A phenylalanine on a loop sits at the center of this binding site, with a proline and an isoleucine nearby and charged residues at the edges. The site belongs to an EfeO-type cupredoxin-like domain-containing protein from Actinomycetota, and the binder is a nanobody of 112 residues. All structures and binding effects here are model predictions, so experiments might tell a different story.

Target sequence: MARTRRTGLAFVLALVAVGCASKSSSASGPTTPAPTASPSATVGGGSSQGSGSGVTAAATVKQGPGGQYVFSPSKLTVTKGQTIAVKNVGSIPHTFTIQGKGIDVVNQAGQSQKVKIDLAPGTYTFICTFHVKLGMQGTLIVKG

Starting nanobody: EVQLVESGGGLVQAGGSLRLSCVASGITIGDDALAWYRQPPGNERDWVATIHRKRTVYADSVKGRFTVSRDNAKNTLYLQMNSLEPEDTATYYCWDTDNAIWGQGTLVTVSS

Folding the sequences together gives this model.
């Protein structure tokens, strides 16, 4: 009768000792680079950098502010035929892609590109194809 | 258990070549956005290359010397490193962006 409950707890004790040690493997290696991308997020916020060949951007969309997998703003409205500036303010590459609509540009860290929005009026989703599964997307509304 | 395991690191003379492998288990890398990073001794981890489907993008410091590729049948990401320089010395990590998982790293040392 007096089978020791403590004997059963001995199994638990062994697991506990292992459990305690395992999660302490802190620091050894991987730094989280996604957050590390944040250090380069000093943004010339809102600056319209579209001075390329004389085309002025109607809006600017930043990629990766704070090292986050986001566009800022994540929702913008333009008129058909207007140009937006897409500026990567993070430390890793991002795309600005509207699938099936001929818009698919890649920005390295610090790069900016102008994108002409020659789409029919409507609502469109733009994504970063590298980070869309982490939620990196936004909404573009095109007015006539 | 989901993990990424790098291999292929080692000591190589400047001008030499190495091929790194990153084998995934517990997941299928499929069309995932995959990347290589490297951490030089005493420095922060730097981005090296990204592959998503057939699109590849490289850091300027490795462009033309390194090639990223993958073999979905082997569930493996590769980094071919040619014309190695002492500045390429680092622990190299693979990263699966879609699953937010790091490998444990493989050390590459390039001697002059």
């Amino acid at each position: 009768m007096a089978r020791t409950r403590r004997t059963g707890l001995a199994f638990v004790l062994a697991l506990v000792a292992v459990g305690c040690a395992s999660k302490s493997s802190s620091a050894s290696g991987p730094t989280t680079p996604a957050p590390t991308a944040s250090p380069s997020a000093t943004v010339g916020g809102g600056s319209s950098q579209g001075s390329g060949s004389g085309v002025t951007a109607a809006a600017t969309v930043k990629q990766g502010p704070g090292g986050q997998y986001v566009f800022s703003p994540s929702k913008l409205t333009v008129t058909k035929g207007q140009t937006i500036a897409v500026k990567n303010v993070g430390s890793i590459p991002h795309t600005f892609t509207i699938q099936g609509k001929g818009i698919d540009v890649v920005n390295q860290a610090g790069q900016s590109q102008k994108v002409k929005i020659d789409l029919a009026p409507g609502t469109y989703t733009f994504i970063c194809t590298f980070h869309v599964k982490l939620g990196m997307q936004g909404t573009l509304i095109v007015k006539g | 258990e989901v993990q990424l395991v790098e291999s292929g690191g080692g000591l190589v003379q400047a001008g030499g070549s190495l091929r790194l492998s990153c084998v995934a288990s517990g997941i299928t890398i499929g069309d995932d956005a995959l990347a290589w990073y490297r951490q030089p001794p005493g420095n922060e981890r730097d981005w090296v290359a990204t592959i998503h489907r057939k699109r590849t993008v490289y850091a300027d410091s490795v462009k033309g010397r390194f090639t990223v590729s993958r073999d979905n049948a082997k569930n493996t990401l590769y980094l071919q490193m040619n014309s190695l320089e002492p500045e390429d010395t680092a622990t190299y990590y693979c990263w699966d962006t879609d699953n937010a998982i790091w490998g444990q790293g493989t050390l590459v040392t390039v001697s002059s």

Residues are numbered sequentially along each chain, not by an antibody scheme. At the start, the binder's Ala33 in CDR1 and Thr50, His52, Arg55 and Val57 in CDR2 surround that phenylalanine, Phe130. CDR3 meets the target's His131, Lys133 and Leu134, while framework Trp47 lies against its Ile92, Pro93 and Gln108. Each variant is compared with the working design, the best sequence up to that point.

## Thr50 to Pro

What happens when the binder's Thr50, in CDR2, becomes Pro? The mutation is expected to reduce affinity. Threonine rests against the target's Phe130, whereas the variant cannot be placed reliably. Proline restricts the backbone and lacks an amide hydrogen, which may distort the start of CDR2.

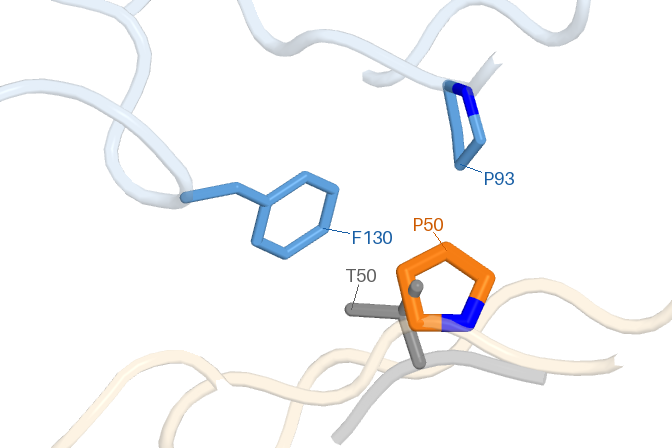
Thr50 to Pro, overlaid on the earlier pose, with the old side chain gray, the new one orange and the target's Pro93 and Phe130 blue. The close-ups each come from a single predicted structure, whose polar contacts are dashed; some don't hold up in repeat predictions, and the text doesn't count them.

## Asp98 to Glu

How does the binder respond to Asp98 to Glu in CDR3? It is predicted to bind far more weakly. Aspartate forms a salt bridge with the target's Lys133, and no dependable binding mode emerges with glutamate. Since the charge is unchanged, the extra methylene probably spoils the geometry of the pair.

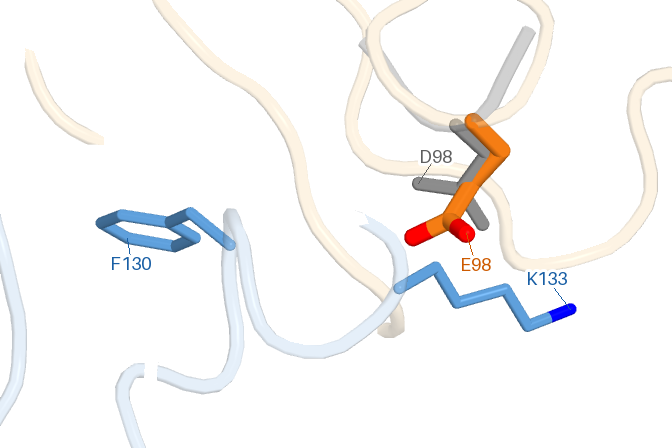
Asp98 to Glu, overlaid on the earlier pose, with the target's Phe130 and Lys133.

## Arg55 to Tyr

What does Arg55 to Tyr do in CDR2? It is predicted to be severely damaging. Arginine pairs with the target's Asp104 while leaning on Val106 and Phe130. The variant's placement is uncertain, but a neutral ring cannot form that salt bridge, a likely reason for the loss.

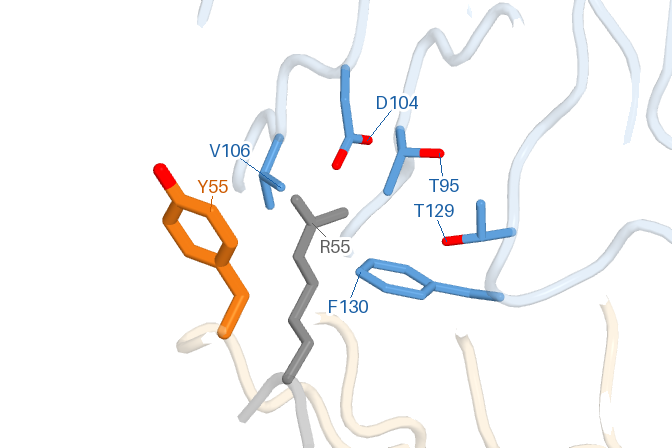
Arg55 to Tyr among the target's Asp104, Val106 and Phe130.

## His52 to Tyr

How does an exchange of rings, His52 to Tyr, fare in CDR2? The variant is expected to be a much weaker binder. Histidine fits against the target's Thr129 and Phe130, while tyrosine yields no convincing complex. The larger ring may be hard to accommodate there.

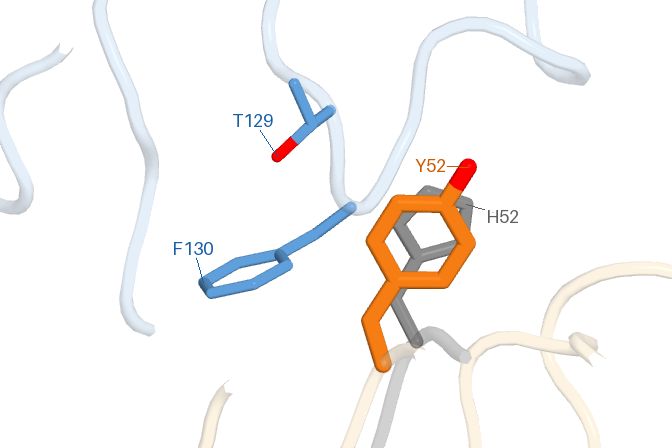
His52 to Tyr beside the target's Thr129 and Phe130.

## Thr50 to Met

What follows from changing Thr50 to Met in CDR2? This mutation is expected to enhance affinity, and it enters the working design. Threonine reaches only the target's Phe130; methionine, with the binder repositioned, reaches Pro93 as well. A longer, flexible, nonpolar side chain plausibly fills the space between these two hydrophobic rings.

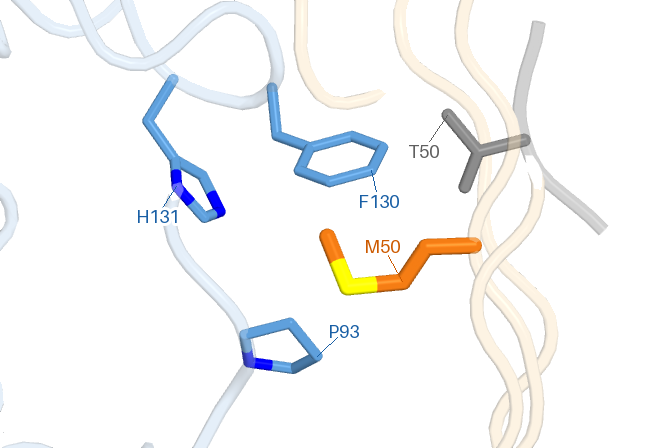
Thr50 to Met with the target's Pro93, Phe130 and His131.

## Tyr58 to Arg

What is the effect of Tyr58 to Arg, further along CDR2? It is predicted to be tolerated, with affinity about unchanged, so the working design keeps tyrosine. Tyr58 now only grazes the target's Gln108, while the variant shifts and makes a backbone hydrogen bond to it. Such a bond needs no particular side chain, which may explain the indifference.

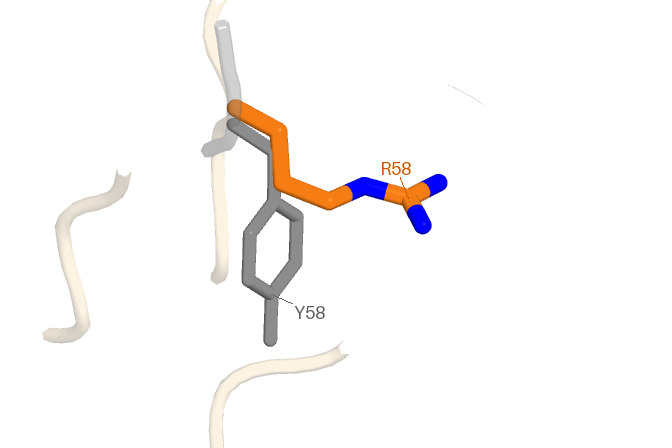
Tyr58 to Arg, with no target residue near enough to be drawn.

## His52 to Tyr alongside Met50

With Met50 in place, how does His52 to Tyr turn out? The variant is predicted to bind more weakly. In this design histidine contacts just the target's Phe130, and tyrosine adds Thr129 as the binder moves. The added contact does not explain the loss, though making room for the ring may strain the fit elsewhere.

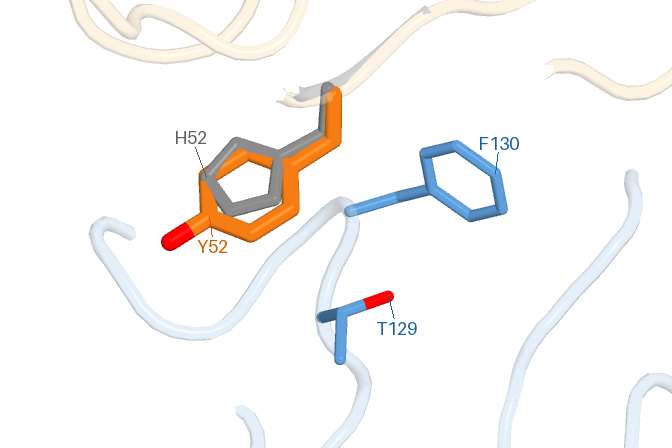
His52 to Tyr near the target's Thr129 and Phe130, with the earlier binder overlaid on the new pose.

## Met50 to Phe

What comes of an aromatic mutation, Met50 to Phe, in CDR2? It is expected to reduce affinity. Methionine lies against the target's Pro93 and Phe130; phenylalanine keeps both and picks up Ile92 in an altered pose. A rigid ring perhaps conforms to this patch less well, even while touching more of it.

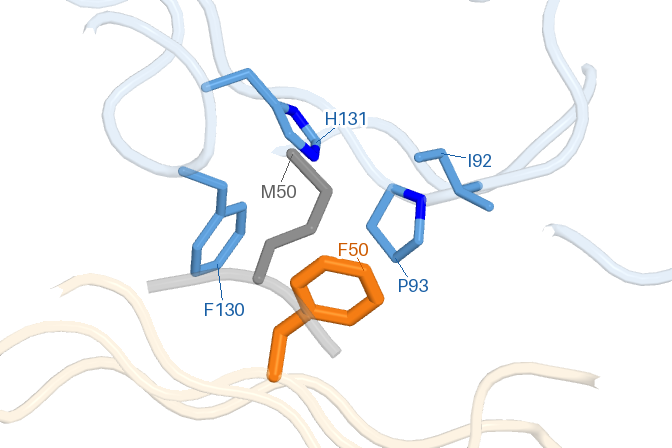
Met50 to Phe with the target's Ile92, Pro93, Phe130 and His131.

## Arg55 to Gly

What if CDR2 carries Arg55 to Gly? A much weaker binder is expected. Here arginine bridges to the target's Asp104 and contacts Thr95, Val106 and Phe130, while the variant finds no trustworthy orientation. Glycine offers neither charge nor a side chain for packing, and it may also loosen the loop.

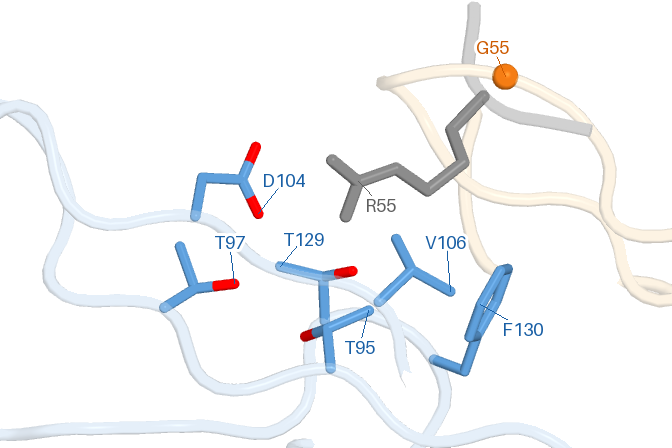
Arg55 to Gly, overlaid on the earlier pose, with the target's Thr95, Asp104, Val106 and Phe130.

## Thr97 to Ala

How does changing the binder's Thr97 to Ala, in CDR3, play out? It is predicted to be highly advantageous, and it joins Met50 in the working design. Threonine presses on the target's Leu134, whereas alanine only brushes Phe130, His131, Lys133 and Leu134.

The new packing appears elsewhere: the binder resettles, bringing its Met50 against the target's Ile92 and its Trp102 against the target's Pro30. The smaller side chain seems to let the wider interface seat more snugly.

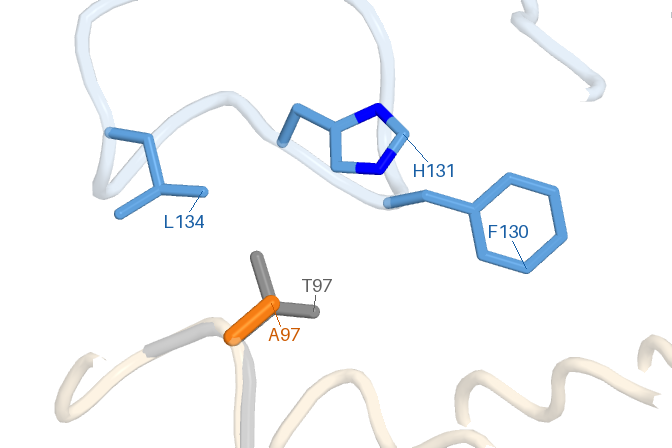
Thr97 to Ala near the target's Phe130, His131 and Leu134, with the earlier binder overlaid on the new pose.

## Ala100 to Tyr

What does Ala100 to Tyr bring to CDR3? It is expected to reduce affinity sharply. Alanine hardly reaches the target's Leu134; in the shifted variant, both tyrosine and the binder's Trp95 lie against it. These gains do not account for the result, though the bulk may push the binder out of a better position.

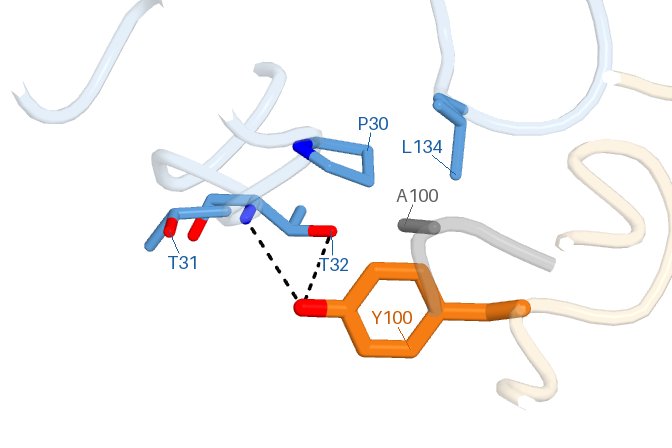
Ala100 to Tyr with the target's Pro30, Thr31, Thr32 and Leu134.

## Met50 to Thr

Now that Ala97 is present, what happens on returning Met50 to Thr? The variant is predicted to bind far more weakly. Methionine spans the target's Ile92, Pro93 and Phe130, but threonine retains only Phe130. The binder also moves, and its Trp102 leaves the target's Pro30. Methionine's nonpolar reach thus appears to remain important alongside Ala97.

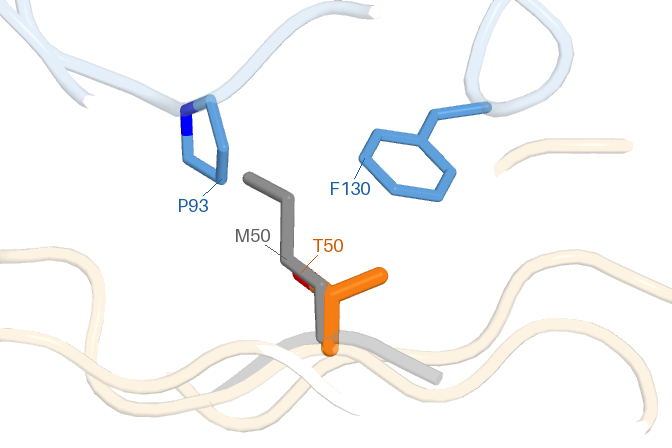
Met50 to Thr near the target's Pro93 and Phe130, with the earlier binder overlaid on the new pose.

## Ala97 to Tyr

How does CDR3 take Ala97 to Tyr? The mutation is predicted to be very damaging. Alanine skims the surface, while tyrosine engages the target's Tyr69, Ile92, His131 and Leu134 and changes the pose. The ring may act as a wedge, undoing the seating that alanine allows.

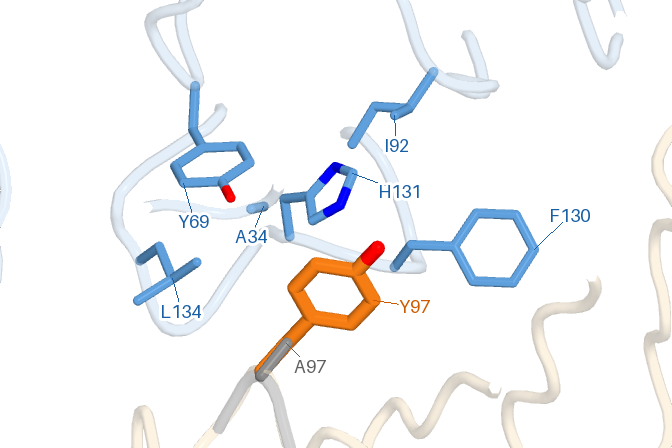
Ala97 to Tyr among the target's Tyr69, Ile92, His131 and Leu134, with the earlier binder overlaid on the new pose.

## Arg55 to Tyr alongside Met50 and Ala97

What does Arg55 to Tyr do in the current working design? It is again expected to reduce affinity greatly. Arginine still pairs with the target's Asp104 and contacts Val106 and Phe130, and the tyrosine complex is again poorly defined. Better packing elsewhere apparently cannot stand in for this side chain.

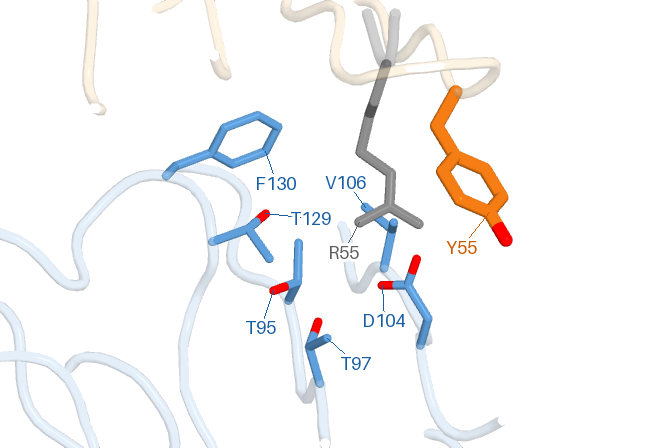
Arg55 to Tyr with the target's Thr95, Asp104, Val106 and Phe130.

## Ala97 to Pro

Where does Ala97 to Pro leave the binder? It is expected to be a far weaker binder. Alanine sits lightly by the target's Phe130, His131, Lys133 and Leu134, while proline's contacts cannot be assigned with confidence. Although proline is compact, its constrained backbone may bend CDR3 out of shape.

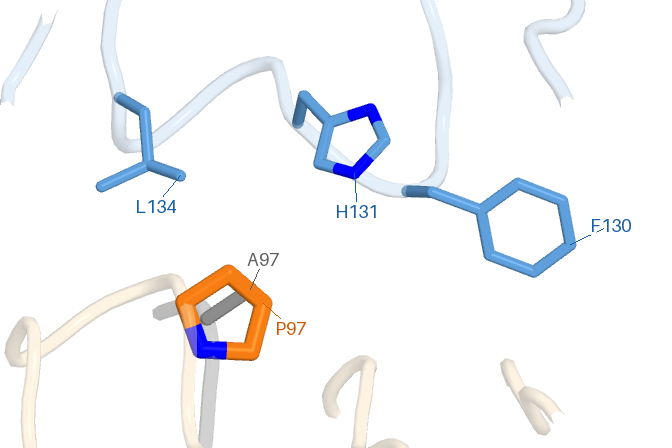
Ala97 to Pro, overlaid on the earlier pose, with the target's Phe130, His131 and Leu134.

## His52 to Arg

What results from His52 to Arg in CDR2? The variant is predicted to bind more weakly. Histidine nestles against the target's Thr129 and Phe130. Arginine, in a shifted pose, keeps Phe130 but trades the packing against Thr129 for a hydrogen bond to its backbone. As with tyrosine, a larger side chain seems to fit less well than the compact imidazole.

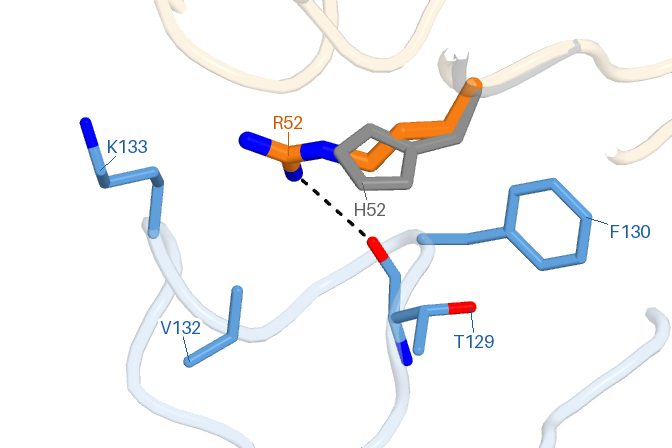
His52 to Arg near the target's Thr129, Phe130, Val132 and Lys133, with the earlier binder overlaid on the new pose.

## Met50 to Trp

How does Met50 to Trp fare in CDR2? It is predicted to be strongly damaging. Both residues contact the target's Pro93 and Phe130, but tryptophan exchanges Ile92 for His131 as the binder moves. Together with phenylalanine, this suggests that the patch accepts a pliable chain more readily than a broad ring.

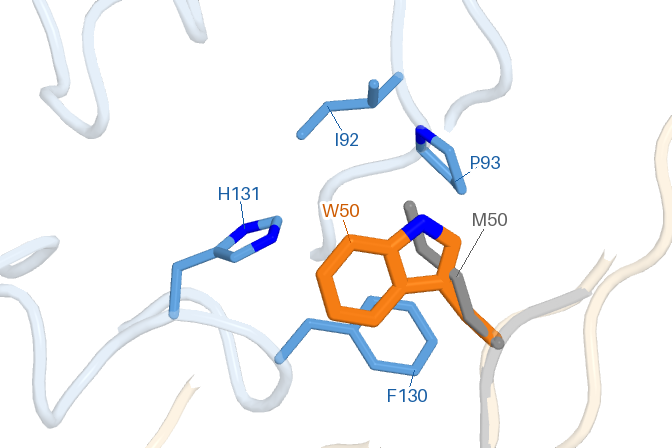
Met50 to Trp among the target's Ile92, Pro93, Phe130 and His131, with the earlier binder overlaid on the new pose.

## Ala97 to Asn

What does a polar mutation, Ala97 to Asn, do in CDR3? It is expected to reduce affinity. Alanine's glancing contacts give way to firmer packing against the target's His131, but the pose changes and the binder's Met50 loses the target's Ile92. Extra volume here probably comes at the expense of the fit nearby.

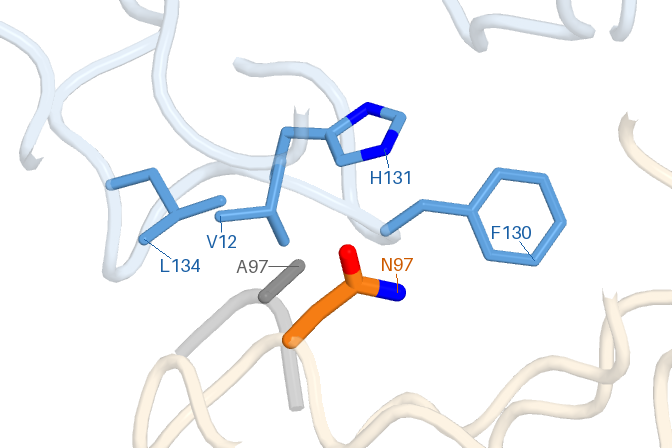
Ala97 to Asn with the target's Phe130, His131 and Leu134.

## The resulting design

The best design overall carries Thr50 to Met and Thr97 to Ala. It is predicted to bind far more tightly than the starting nanobody, and its interface is modelled with confidence.

Final sequence: EVQLVESGGGLVQAGGSLRLSCVASGITIGDDALAWYRQPPGNERDWVAMIHRKRTVYADSVKGRFTVSRDNAKNTLYLQMNSLEPEDTATYYCWDADNAIWGQGTLVTVSS

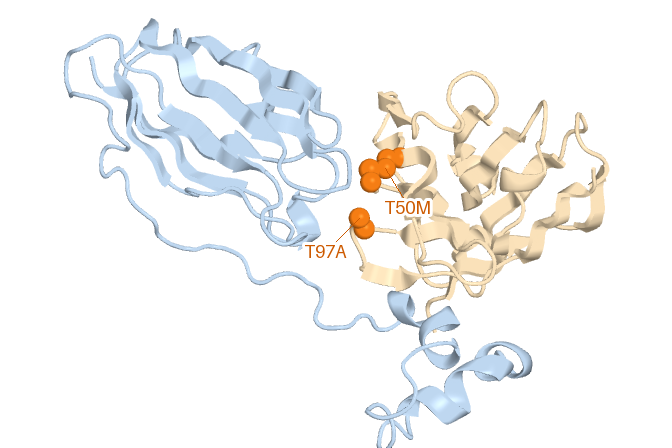
The whole final complex, with the target pale blue, the binder pale orange and the mutated side chains, Met50 and Ala97, as orange spheres.

## What this target wants

The predictions favor a binder that encloses the target's Phe130 with Ala33, Met50, His52, Arg55 and Val57. Binder position 50 does best with flexible, nonpolar methionine, which also reaches the target's Ile92 and Pro93. Position 52 prefers compact histidine, and position 97 prefers alanine, apparently because it leaves the binder room to settle.

The favored design also keeps two salt bridges, from its Arg55 to the target's Asp104 and from its Asp98 to the target's Lys133, where even glutamate is a poor substitute. Framework Trp47 covers the target's Ile92 and Pro93, and Arg45 and Trp102 meet the target's Pro30, although no variant tests these positions.

The predictions argue against proline at binder positions 50 and 97, aromatic rings at 50, 97 and 100, larger residues at 52, and replacing either salt-bridging side chain. On this surface they favor side chains sized to let the whole interface fit, even when a bulkier one would touch more of the target.